Scientist: The target is a predicted HicB-family nuclease of the RNase H fold from Planctomicrobium piriforme, possibly a single domain: MKIGETCRGGFSNTDSDRQKRYGIMARKKHTFQVLVEQDEEGWYVAECPALKGCYTQGKTYEEVMDNIRDVIELCLEELRASGQSVPTQPEIISVRRVEVVI

The starting antibody Fv, numbered sequentially along each chain, is: VH: QVQLPESGPRLVKPSETLSLTCSVSGESVSNRYNRWTWIRQHPGKGLEWIGNIKLNGRTHYSPSLKTRLTISIDTSKNQFYLRLNSATAADTAVYYCARFKLTLHSGFRAYGAMDVWGQGTTVTVSS VL: DIVMTQSPLSLPVTPGEPASISCRSSQSRIPEPFRNLLDWYLQKPGQSPQLLIYLVSNRFSGVPDRFSGSGSGTYFTLKISRVEAEDVGVYYCMQSFRFPLTFGQGTKVEIK

Modelled complex:
Amino acid sequence: MKIGETCRGGFSNTDSDRQKRYGIMARKKHTFQVLVEQDEEGWYVAECPALKGCYTQGKTYEEVMDNIRDVIELCLEELRASGQSVPTQPEIISVRRVEVVI
Amino acid sequence: QVQLPESGPRLVKPSETLSLTCSVSGESVSNRYNRWTWIRQHPGKGLEWIGNIKLNGRTHYSPSLKTRLTISIDTSKNQFYLRLNSATAADTAVYYCARFKLTLHSGFRAYGAMDVWGQGTTVTVSS
Amino acid sequence: DIVMTQSPLSLPVTPGEPASISCRSSQSRIPEPFRNLLDWYLQKPGQSPQLLIYLVSNRFSGVPDRFSGSGSGTYFTLKISRVEAEDVGVYYCMQSFRFPLTFGQGTKVEIK
């Protein structure tokens, strides 16, 4: 399993170079809600709903969490490079199963 | 300009360990978004992905090679390595290192692809 | 393992004529966010492979616009609108959806 790095995410180390160009910049800790599902083949699929296009997968729970961290950081670096702010995250009130018959 | 020259012995005896080095230049191996990759090509055949490694040490290995395969990274030397134990004639191939780079398409569509390849090194496993 | 099947395996072409290569994936169920993790690589004679197309249809930097890719899910096509002498070599599709990453068998394009 594994989409490998094919979680469609990743950045180069140009983020390090940008930080050097801007001099010393304060880093802020950001926390994001991540939804993790397991598909019928046992693969984990993760999404960060606050960030556009932030999806990945992995063969184990630990792997998908490692991968989604990479994609989140990738998306945040793009927001910073384009001058955009980190999005406000909506509160999750509940997650429920609903059965229907058709 | 990122370059990925491969190096190592060109002749390996059966049962010995095939060991190769990929020397990364023009970029640091310490990039969390790169998956440092080995690929091989048997004589007259197509490409076979062998495995990769991330900066945090996580690896993925081809199932057919997994029991004999180790990929490792040395950030102080800016290199990553291939070790394939118990070599046989079936391991004779051209070996490539490659950078699988994760990035964004159009600012929001993440993808990865092998956008830089080494020149390849031929390894022959023979008595 | 996901098997990628290319057709044809050998493709002699006349310069200036179009060429088309197909690639079919053995993986039938793919979550929507990951359906297009398919790349094309070209290995010119005596050279290392080079990235040609990523995400099914996007030309990598420096790739001429005579190359185009299409498809989705399980069936993909690479087209060359007018083959030039520099286009000879072996073309490989590769899926990057799940490990192990797998290439097609290759399609050898040559001038007849």
């Amino acid at each position: 399993m594994k989409i490998g790095e094919t979680c469609r995410g990743g950045f180069s180390n140009t983020d390090s170079d940008r930080q050097k160009r801007y001099g010393i910049m304060a880093r802020k800790k950001h926390t994001f809600q991540v939804l993790v599902e397991q598909d019928e083949e046992g693969w984990y699929v993760a999404e960060c709903p606050a960030l556009k296009g932030c999806y990945t997968q992995g063969k184990t729970y630990e792997e998908v969490m490692d991968n989604i961290r990479d994609v989140i950081e990738l998306c945040l670096e793009e927001l910073r490079a384009s001058g955009q702010s980190v999005p406000t995250q909506p509160e999750i009130i509940s997650v429920r199963r609903v059965e229907v018959v058709i | 300009q990122v370059q990925l020259p491969e190096s190592g012995p060109r002749l390996v005896k059966p049962s010995e360990t095939l060991s190769l080095t990929c020397s990364v230049s023009g970029e640091s191996v310490s990039n969390r978004y790169n998956r440092w990759t080995w690929i091989r090509q048997h004589p007259g055949k197509g490409l076979e992905w062998i495995g990769n490694i991330k900066l945090n040490g996580r690896t993925h290995y081809s199932p057919s090679l997994k029991t004999r395969l180790t990929i490792s990274i040395d950030t102080s030397k800016n290199q990553f390595y291939l070790r394939l134990n118990s070599a046989t004639a079936a391991d004779t191939a051209v070996y490539y290192c490659a950078r699988f780079k994760l990035t964004l398409h159009s600012g929001f569509r993440a993808y990865g692809a092998m956008d830089v390849w080494g020149q390849g090194t031929t390894v022959t496993v023979s008595s | 393992d996901i098997v990628m099947t290319q057709s044809p395996l050998s493709l002699p072409v006349t310069p200036g004529e179009p060429a088309s290569i197909s690639c079919r994936s053995s993986q039938s169920r793919i979550p929507e966010p990951f359906r297009n993790l398919l790349d094309w690589y070209l290995q010119k004679p005596g050279q290392s492979p080079q990235l040609l197309i990523y995400l099914v249809s996007n030309r990598f930097s420096g790739v001429p616009d005579r190359f185009s890719g299409s498809g989705s899910g399980t069936y993909f096509t690479l087209k060359i609108s007018r083959v030039e002498a520099e286009d000879v070599g072996v073309y490989y599709c590769m899926q990057s959806f799940r490990f192990p990453l797998t290439f097609g068998q290759g399609t050898k394009v040559e001038i007849k």

Colleague: All structures and binding effects here are computed, and none is measured.

Scientist: What do heavy-chain p.Leu104Lys and p.Arg109Asn do in CDR-H3?

Colleague: Leu104 rests against target Phe11, Leu74 and Glu78, while Arg109 has no lasting contact. The design scores above the start and becomes the current lead. In a shifted pose, Lys104 lies along target Gly53, Leu74, Cys75 and Glu78, and Asn109 meets target Gly53 and Tyr55. Lysine plausibly suits a hydrophobic patch with an acidic edge, though either replacement could be responsible.

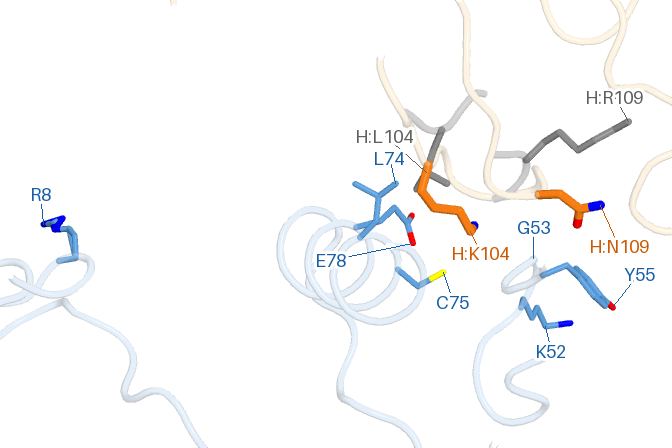
Heavy-chain p.Leu104Lys and p.Arg109Asn near target Gly53, Tyr55, Leu74 and Glu78, with old side chains gray, new ones orange and target residues blue. These views use one predicted model apiece and draw its polar contacts as dashes; the description keeps to bonds found in a majority of the models.

Scientist: And heavy-chain p.Asn56Asp with p.Gly112Asp?

Colleague: Asn56 in CDR-H2 hydrogen-bonds to target Asp66; Gly112 has no steady partner. Predicted affinity increases, so both are carried forward. Neither aspartate explains it directly: Asp56 faces the like charge of target Asp66, and Asp112 holds nothing steadily. The benefit may come from a pose shift that brings heavy-chain Leu102 against target Asp70 and Val71.

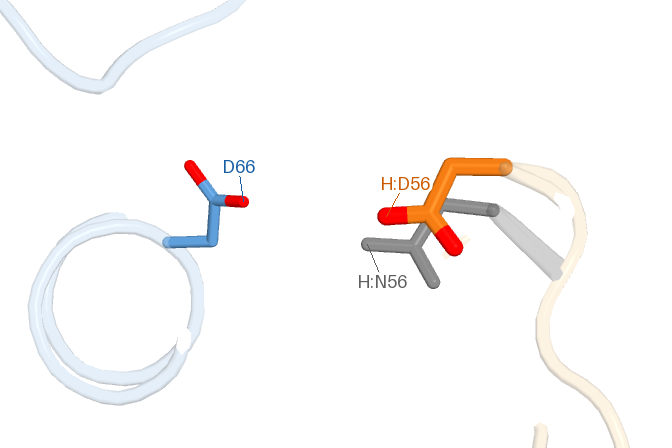
Heavy-chain p.Asn56Asp beside target Asp66.

Scientist: How about heavy-chain p.Tyr33Trp and p.Arg35Tyr in CDR-H1?

Colleague: Tyr33 leans on target Asp70 and Leu74 and hydrogen-bonds to Glu73; Arg35 forms a salt bridge with target Glu63. This design scores far below the current lead. The pose moves, Trp33 contacts target Glu73 and Leu74 without the hydrogen bond, and Tyr35 only grazes target Asn67. Giving up polar bonds to this acidic helix is probably costly.

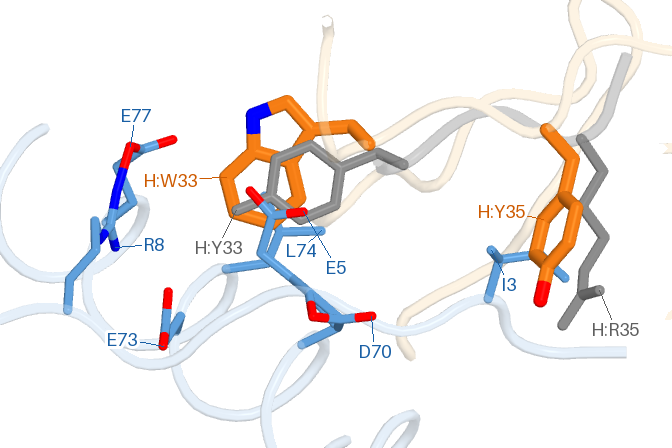
Heavy-chain p.Tyr33Trp and p.Arg35Tyr with target Asp70, Glu73, Leu74 and Glu77.

Scientist: What happens with heavy-chain p.Arg32Leu and p.Lys54His?

Colleague: Both original residues form salt bridges with target Asp70, and Arg32 also reaches Glu73. Predicted affinity decreases sharply. No reliable pose emerges, so new contacts are unknown, but the loss of positive charge opposite the helix is a likely cause.

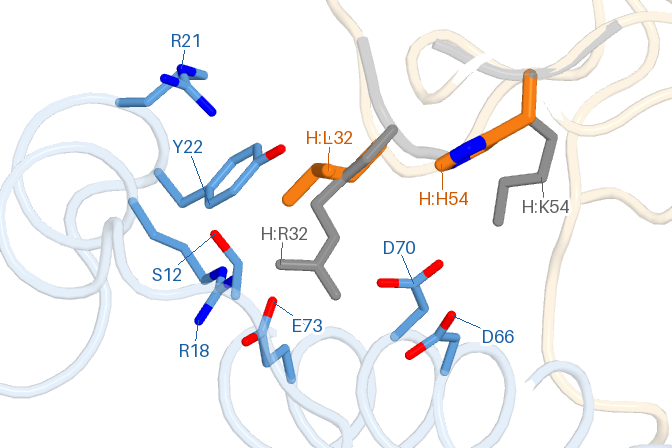
Heavy-chain p.Arg32Leu and p.Lys54His, overlaid on the earlier pose, near target Asp66, Asp70 and Glu73.

Scientist: What about heavy-chain p.His60Arg with light-chain p.Phe99Leu?

Colleague: His60 hydrogen-bonds to target Glu63, and Phe99 in CDR-L3 brushes target Trp43. The pair is expected to hurt badly. Arg60 gains a salt bridge with Glu63, but the pose shifts, heavy-chain Arg58 stops resting on that glutamate, and Leu99 has no stable contact. The extra charge pair apparently cannot offset the rearrangement.

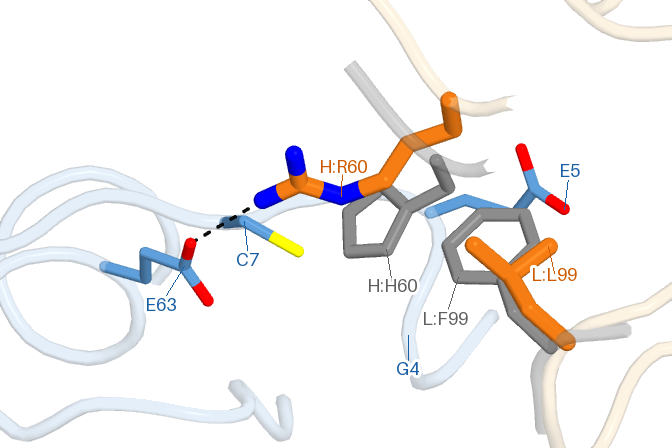
Heavy-chain p.His60Arg and light-chain p.Phe99Leu with target Gly4, Glu5, Cys7 and Glu63.

Scientist: And light-chain p.Phe97Lys with p.Arg98Lys?

Colleague: Both residues pack against and hydrogen-bond to target Gln57, Phe97 through its backbone. Arg98 also lies on target Trp43 and bridges to Asp39 and Glu41. The design scores below the current lead. Lys98 keeps the salt bridges and Trp43, but only the backbone bond from Lys97 still links these positions to Gln57. Thinner packing there may be the cost.

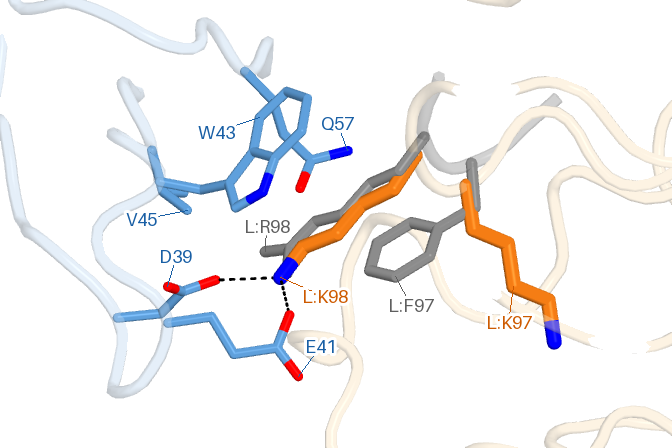
Light-chain p.Phe97Lys and p.Arg98Lys with target Asp39, Glu41, Trp43 and Gln57.

Scientist: How do heavy-chain p.Thr103Ile and light-chain p.Phe34Met fare?

Colleague: Thr103 just reaches target Leu74, while Phe34 in CDR-L1 covers target Val45, Tyr55, Thr56 and Gln57. There is a large decrease in predicted affinity. Ile103 remains marginal, Met34 loses Val45, and the pose shifts. A flat ring may fit these strands better than a flexible chain.

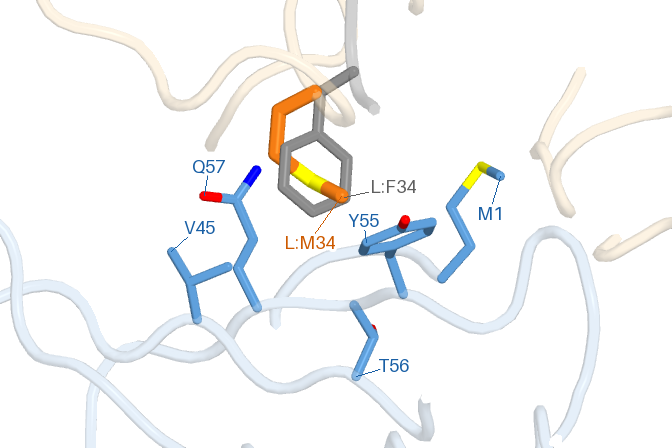
Light-chain p.Phe34Met against target Val45, Tyr55, Thr56 and Gln57.

Scientist: What if heavy-chain p.Tyr33Trp comes with light-chain p.Pro33Gln?

Colleague: The tyrosine sits on target Asp70 and Leu74, bonded to Glu73, and the proline touches target Tyr55. This scores well below the current lead. Gln33 keeps Tyr55, and Trp33 spreads as far as target Glu77 but lacks the hydrogen bond. As the pose shifts, heavy-chain Arg32 loses its bridge to target Asp70, suggesting that the bulkier ring unsettles its neighbours.

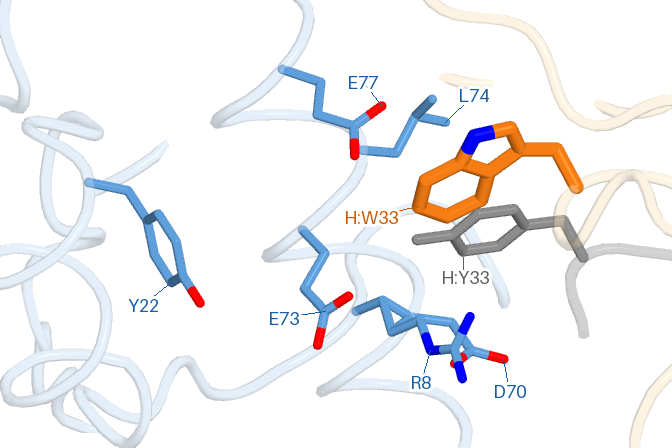
Heavy-chain p.Tyr33Trp beside target Asp70, Glu73, Leu74 and Glu77.

Scientist: And heavy-chain p.Asp56Lys with p.Asn109His?

Colleague: Asp56 sits near target Asp66, and Asn109 nestles against target Gly53 and Tyr55. Together the replacements are expected to hurt. Lys56 removes the like-charge pairing but finds no steady partner, while His109 keeps only Tyr55. Heavy-chain Ala110 also leaves target Val71, so a looser CDR-H3 fit may be responsible.

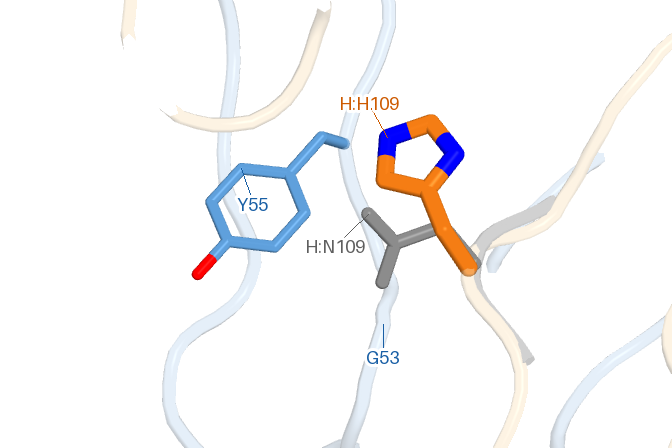
Heavy-chain p.Asn109His near target Gly53 and Tyr55.

Scientist: What about heavy-chain p.Phe108Leu with light-chain p.Arg98Lys?

Colleague: Phe108 skims target Gly53; Arg98 engages target Asp39, Glu41, Trp43 and Gln57. Predicted affinity increases, making this the current lead. Leu108 stays peripheral, and Lys98 retains all but Gln57. Light-chain Ser96 now bonds to that glutamine through its backbone, and light-chain Phe99 settles on target Trp43, so CDR-L3 may fit better. This also points to p.Phe97Lys as the earlier liability.

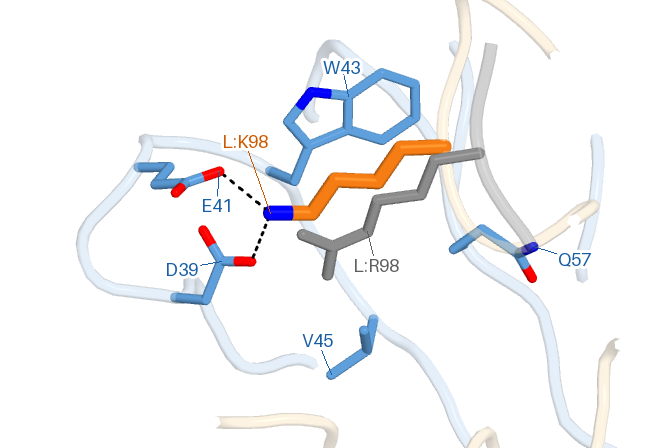
Light-chain p.Arg98Lys with target Asp39, Glu41, Trp43 and Gln57.

Scientist: And heavy-chain p.Lys104Val with the reversal, light-chain p.Lys98Arg?

Colleague: Lys104 lies along target Gly53, Leu74 and Cys75 and bridges to Glu78; Lys98 holds target Asp39, Glu41 and Trp43. Predicted affinity is about unchanged, and the current lead stays. Val104 packs against Leu74, Cys75 and Glu78, while Arg98 regains target Gln57 as light-chain Ser96 loses it. The Glu78 salt bridge seems dispensable, unless the effects cancel.

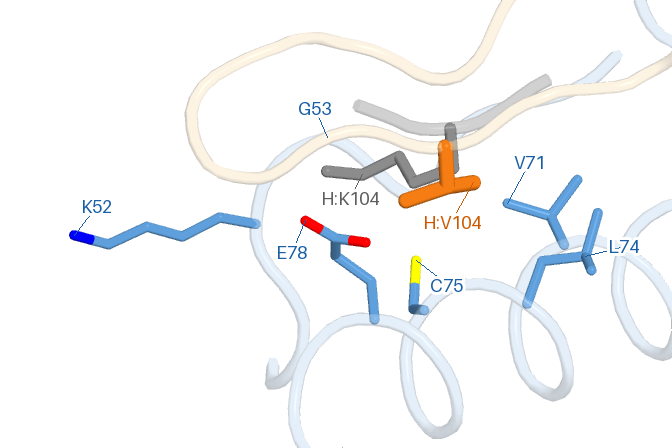
Heavy-chain p.Lys104Val among target Gly53, Leu74, Cys75 and Glu78.

Scientist: How about heavy-chain p.Arg35Thr and light-chain p.Lys98Phe?

Colleague: Arg35 pairs with target Glu63, and Lys98 with target Asp39 and Glu41 beside Trp43. The design scores far below the current lead. It has no dependable pose, plausibly because both chains lose a charged anchor at once.

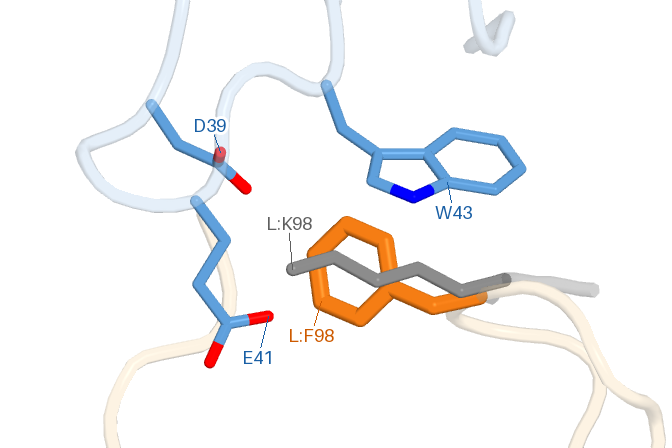
Light-chain p.Lys98Phe, overlaid on the earlier pose, near target Asp39, Glu41 and Trp43.

Scientist: What do heavy-chain p.Tyr33Arg and light-chain p.Pro33Tyr do?

Colleague: The original tyrosine contacts target Asp70, Glu73 and Leu74, and the proline meets target Tyr55. Predicted affinity decreases. Arg33 keeps Leu74 and bridges to target Glu77 but gives up Asp70 and Glu73; the new light-chain tyrosine touches target Glu47 as well as Tyr55. These additions may not repay the heavy-chain tyrosine's fit.

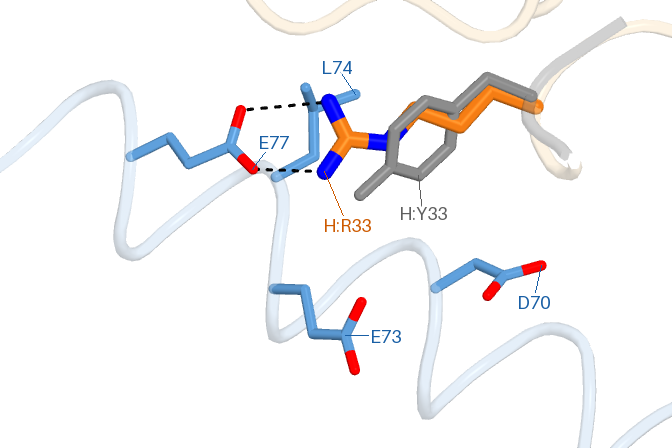
Heavy-chain p.Tyr33Arg with target Asp70, Glu73, Leu74 and Glu77.

Scientist: And heavy-chain p.Lys104Met with light-chain p.Phe34Met?

Colleague: Lys104 spans target Gly53, Leu74, Cys75 and Glu78; Phe34 covers target Val45 and Tyr55 through Gln57. These replacements are expected to hurt. Both methionines keep the packing partners, but the salt bridge to Glu78 goes, as does a hydrogen bond to it from heavy-chain Ser106. The valine design tolerates those losses, so the missing ring may matter more.

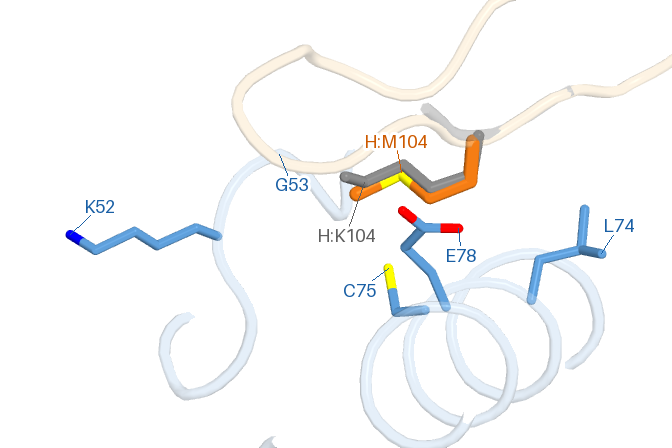
Heavy-chain p.Lys104Met among target Gly53, Leu74, Cys75 and Glu78.

Scientist: What happens with light-chain p.Leu37Thr and p.Lys98Leu?

Colleague: Leu37 lightly touches target Gln57, while Lys98 bridges to target Asp39 and Glu41 and rests on Trp43. Predicted affinity decreases steeply. Thr37 has no persistent contact, and Leu98 keeps only Trp43. Heavy-chain Arg35 also loses its bridge to target Glu63. Hydrophobic contact at light-chain 98 seems a poor substitute for charge.

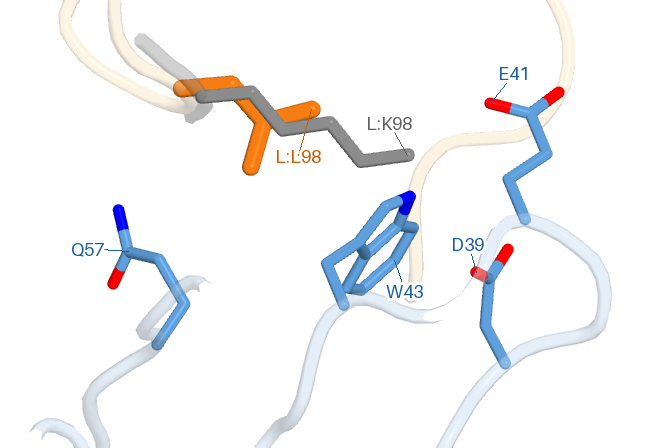
Light-chain p.Lys98Leu with target Asp39, Glu41, Trp43 and Gln57.

Scientist: And heavy-chain p.Asn109Leu with light-chain p.Phe99Val?

Colleague: Asn109 contacts target Gly53 and Tyr55, and Phe99 lies on target Trp43. The design scores far below the current lead. Both new residues keep those partners, so the direct contacts do not explain it. Elsewhere, heavy-chain Arg58, His60 and Ser106 each lose an interaction.

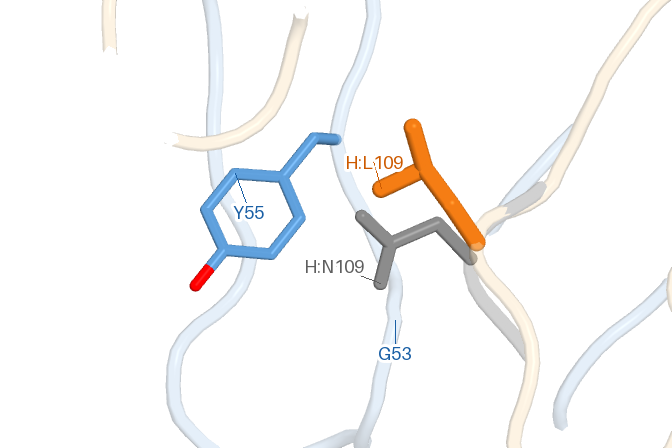
Heavy-chain p.Asn109Leu beside target Gly53 and Tyr55.

Scientist: Which design is best overall?

Colleague: The one with heavy-chain p.Asn56Asp, p.Leu104Lys, p.Phe108Leu, p.Arg109Asn and p.Gly112Asp, plus light-chain p.Arg98Lys. It scores far above the start, with a confidently predicted interface: VH: QVQLPESGPRLVKPSETLSLTCSVSGESVSNRYNRWTWIRQHPGKGLEWIGNIKLDGRTHYSPSLKTRLTISIDTSKNQFYLRLNSATAADTAVYYCARFKLTKHSGLNAYDAMDVWGQGTTVTVSS VL: DIVMTQSPLSLPVTPGEPASISCRSSQSRIPEPFRNLLDWYLQKPGQSPQLLIYLVSNRFSGVPDRFSGSGSGTYFTLKISRVEAEDVGVYYCMQSFKFPLTFGQGTKVEIK

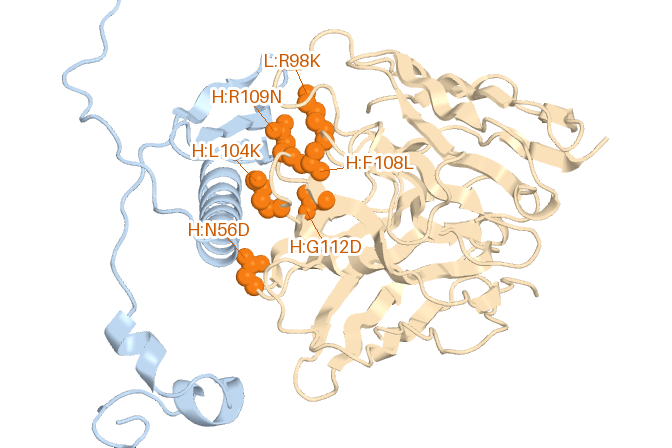
The whole final complex, with the target pale blue, the binder pale orange and side chains that differ from the start as orange spheres.

Scientist: So what does this target want from a binder?

Colleague: The predictions favor positive charge from heavy-chain Arg32, Arg35, Lys54 and Arg58 facing target Glu63, Asp66, Asp70 and Glu73, with heavy-chain Tyr33 and His60 supplying hydrogen bonds. Around target Val71, Leu74 and Cys75, they favor aliphatic packing from heavy-chain Leu102 and lysine or valine at 104. Heavy-chain Asn109 suits target Gly53 and Tyr55.

On the light chain, they favor lysine or arginine at 98 for target Asp39 and Glu41, and phenylalanines at 34, 97 and 99 against the target's strands.

They argue against removing those charges or rings, putting tryptophan at heavy-chain 33, or assuming that another salt bridge will help. Since the replacements all come in pairs, each single-position preference remains an inference.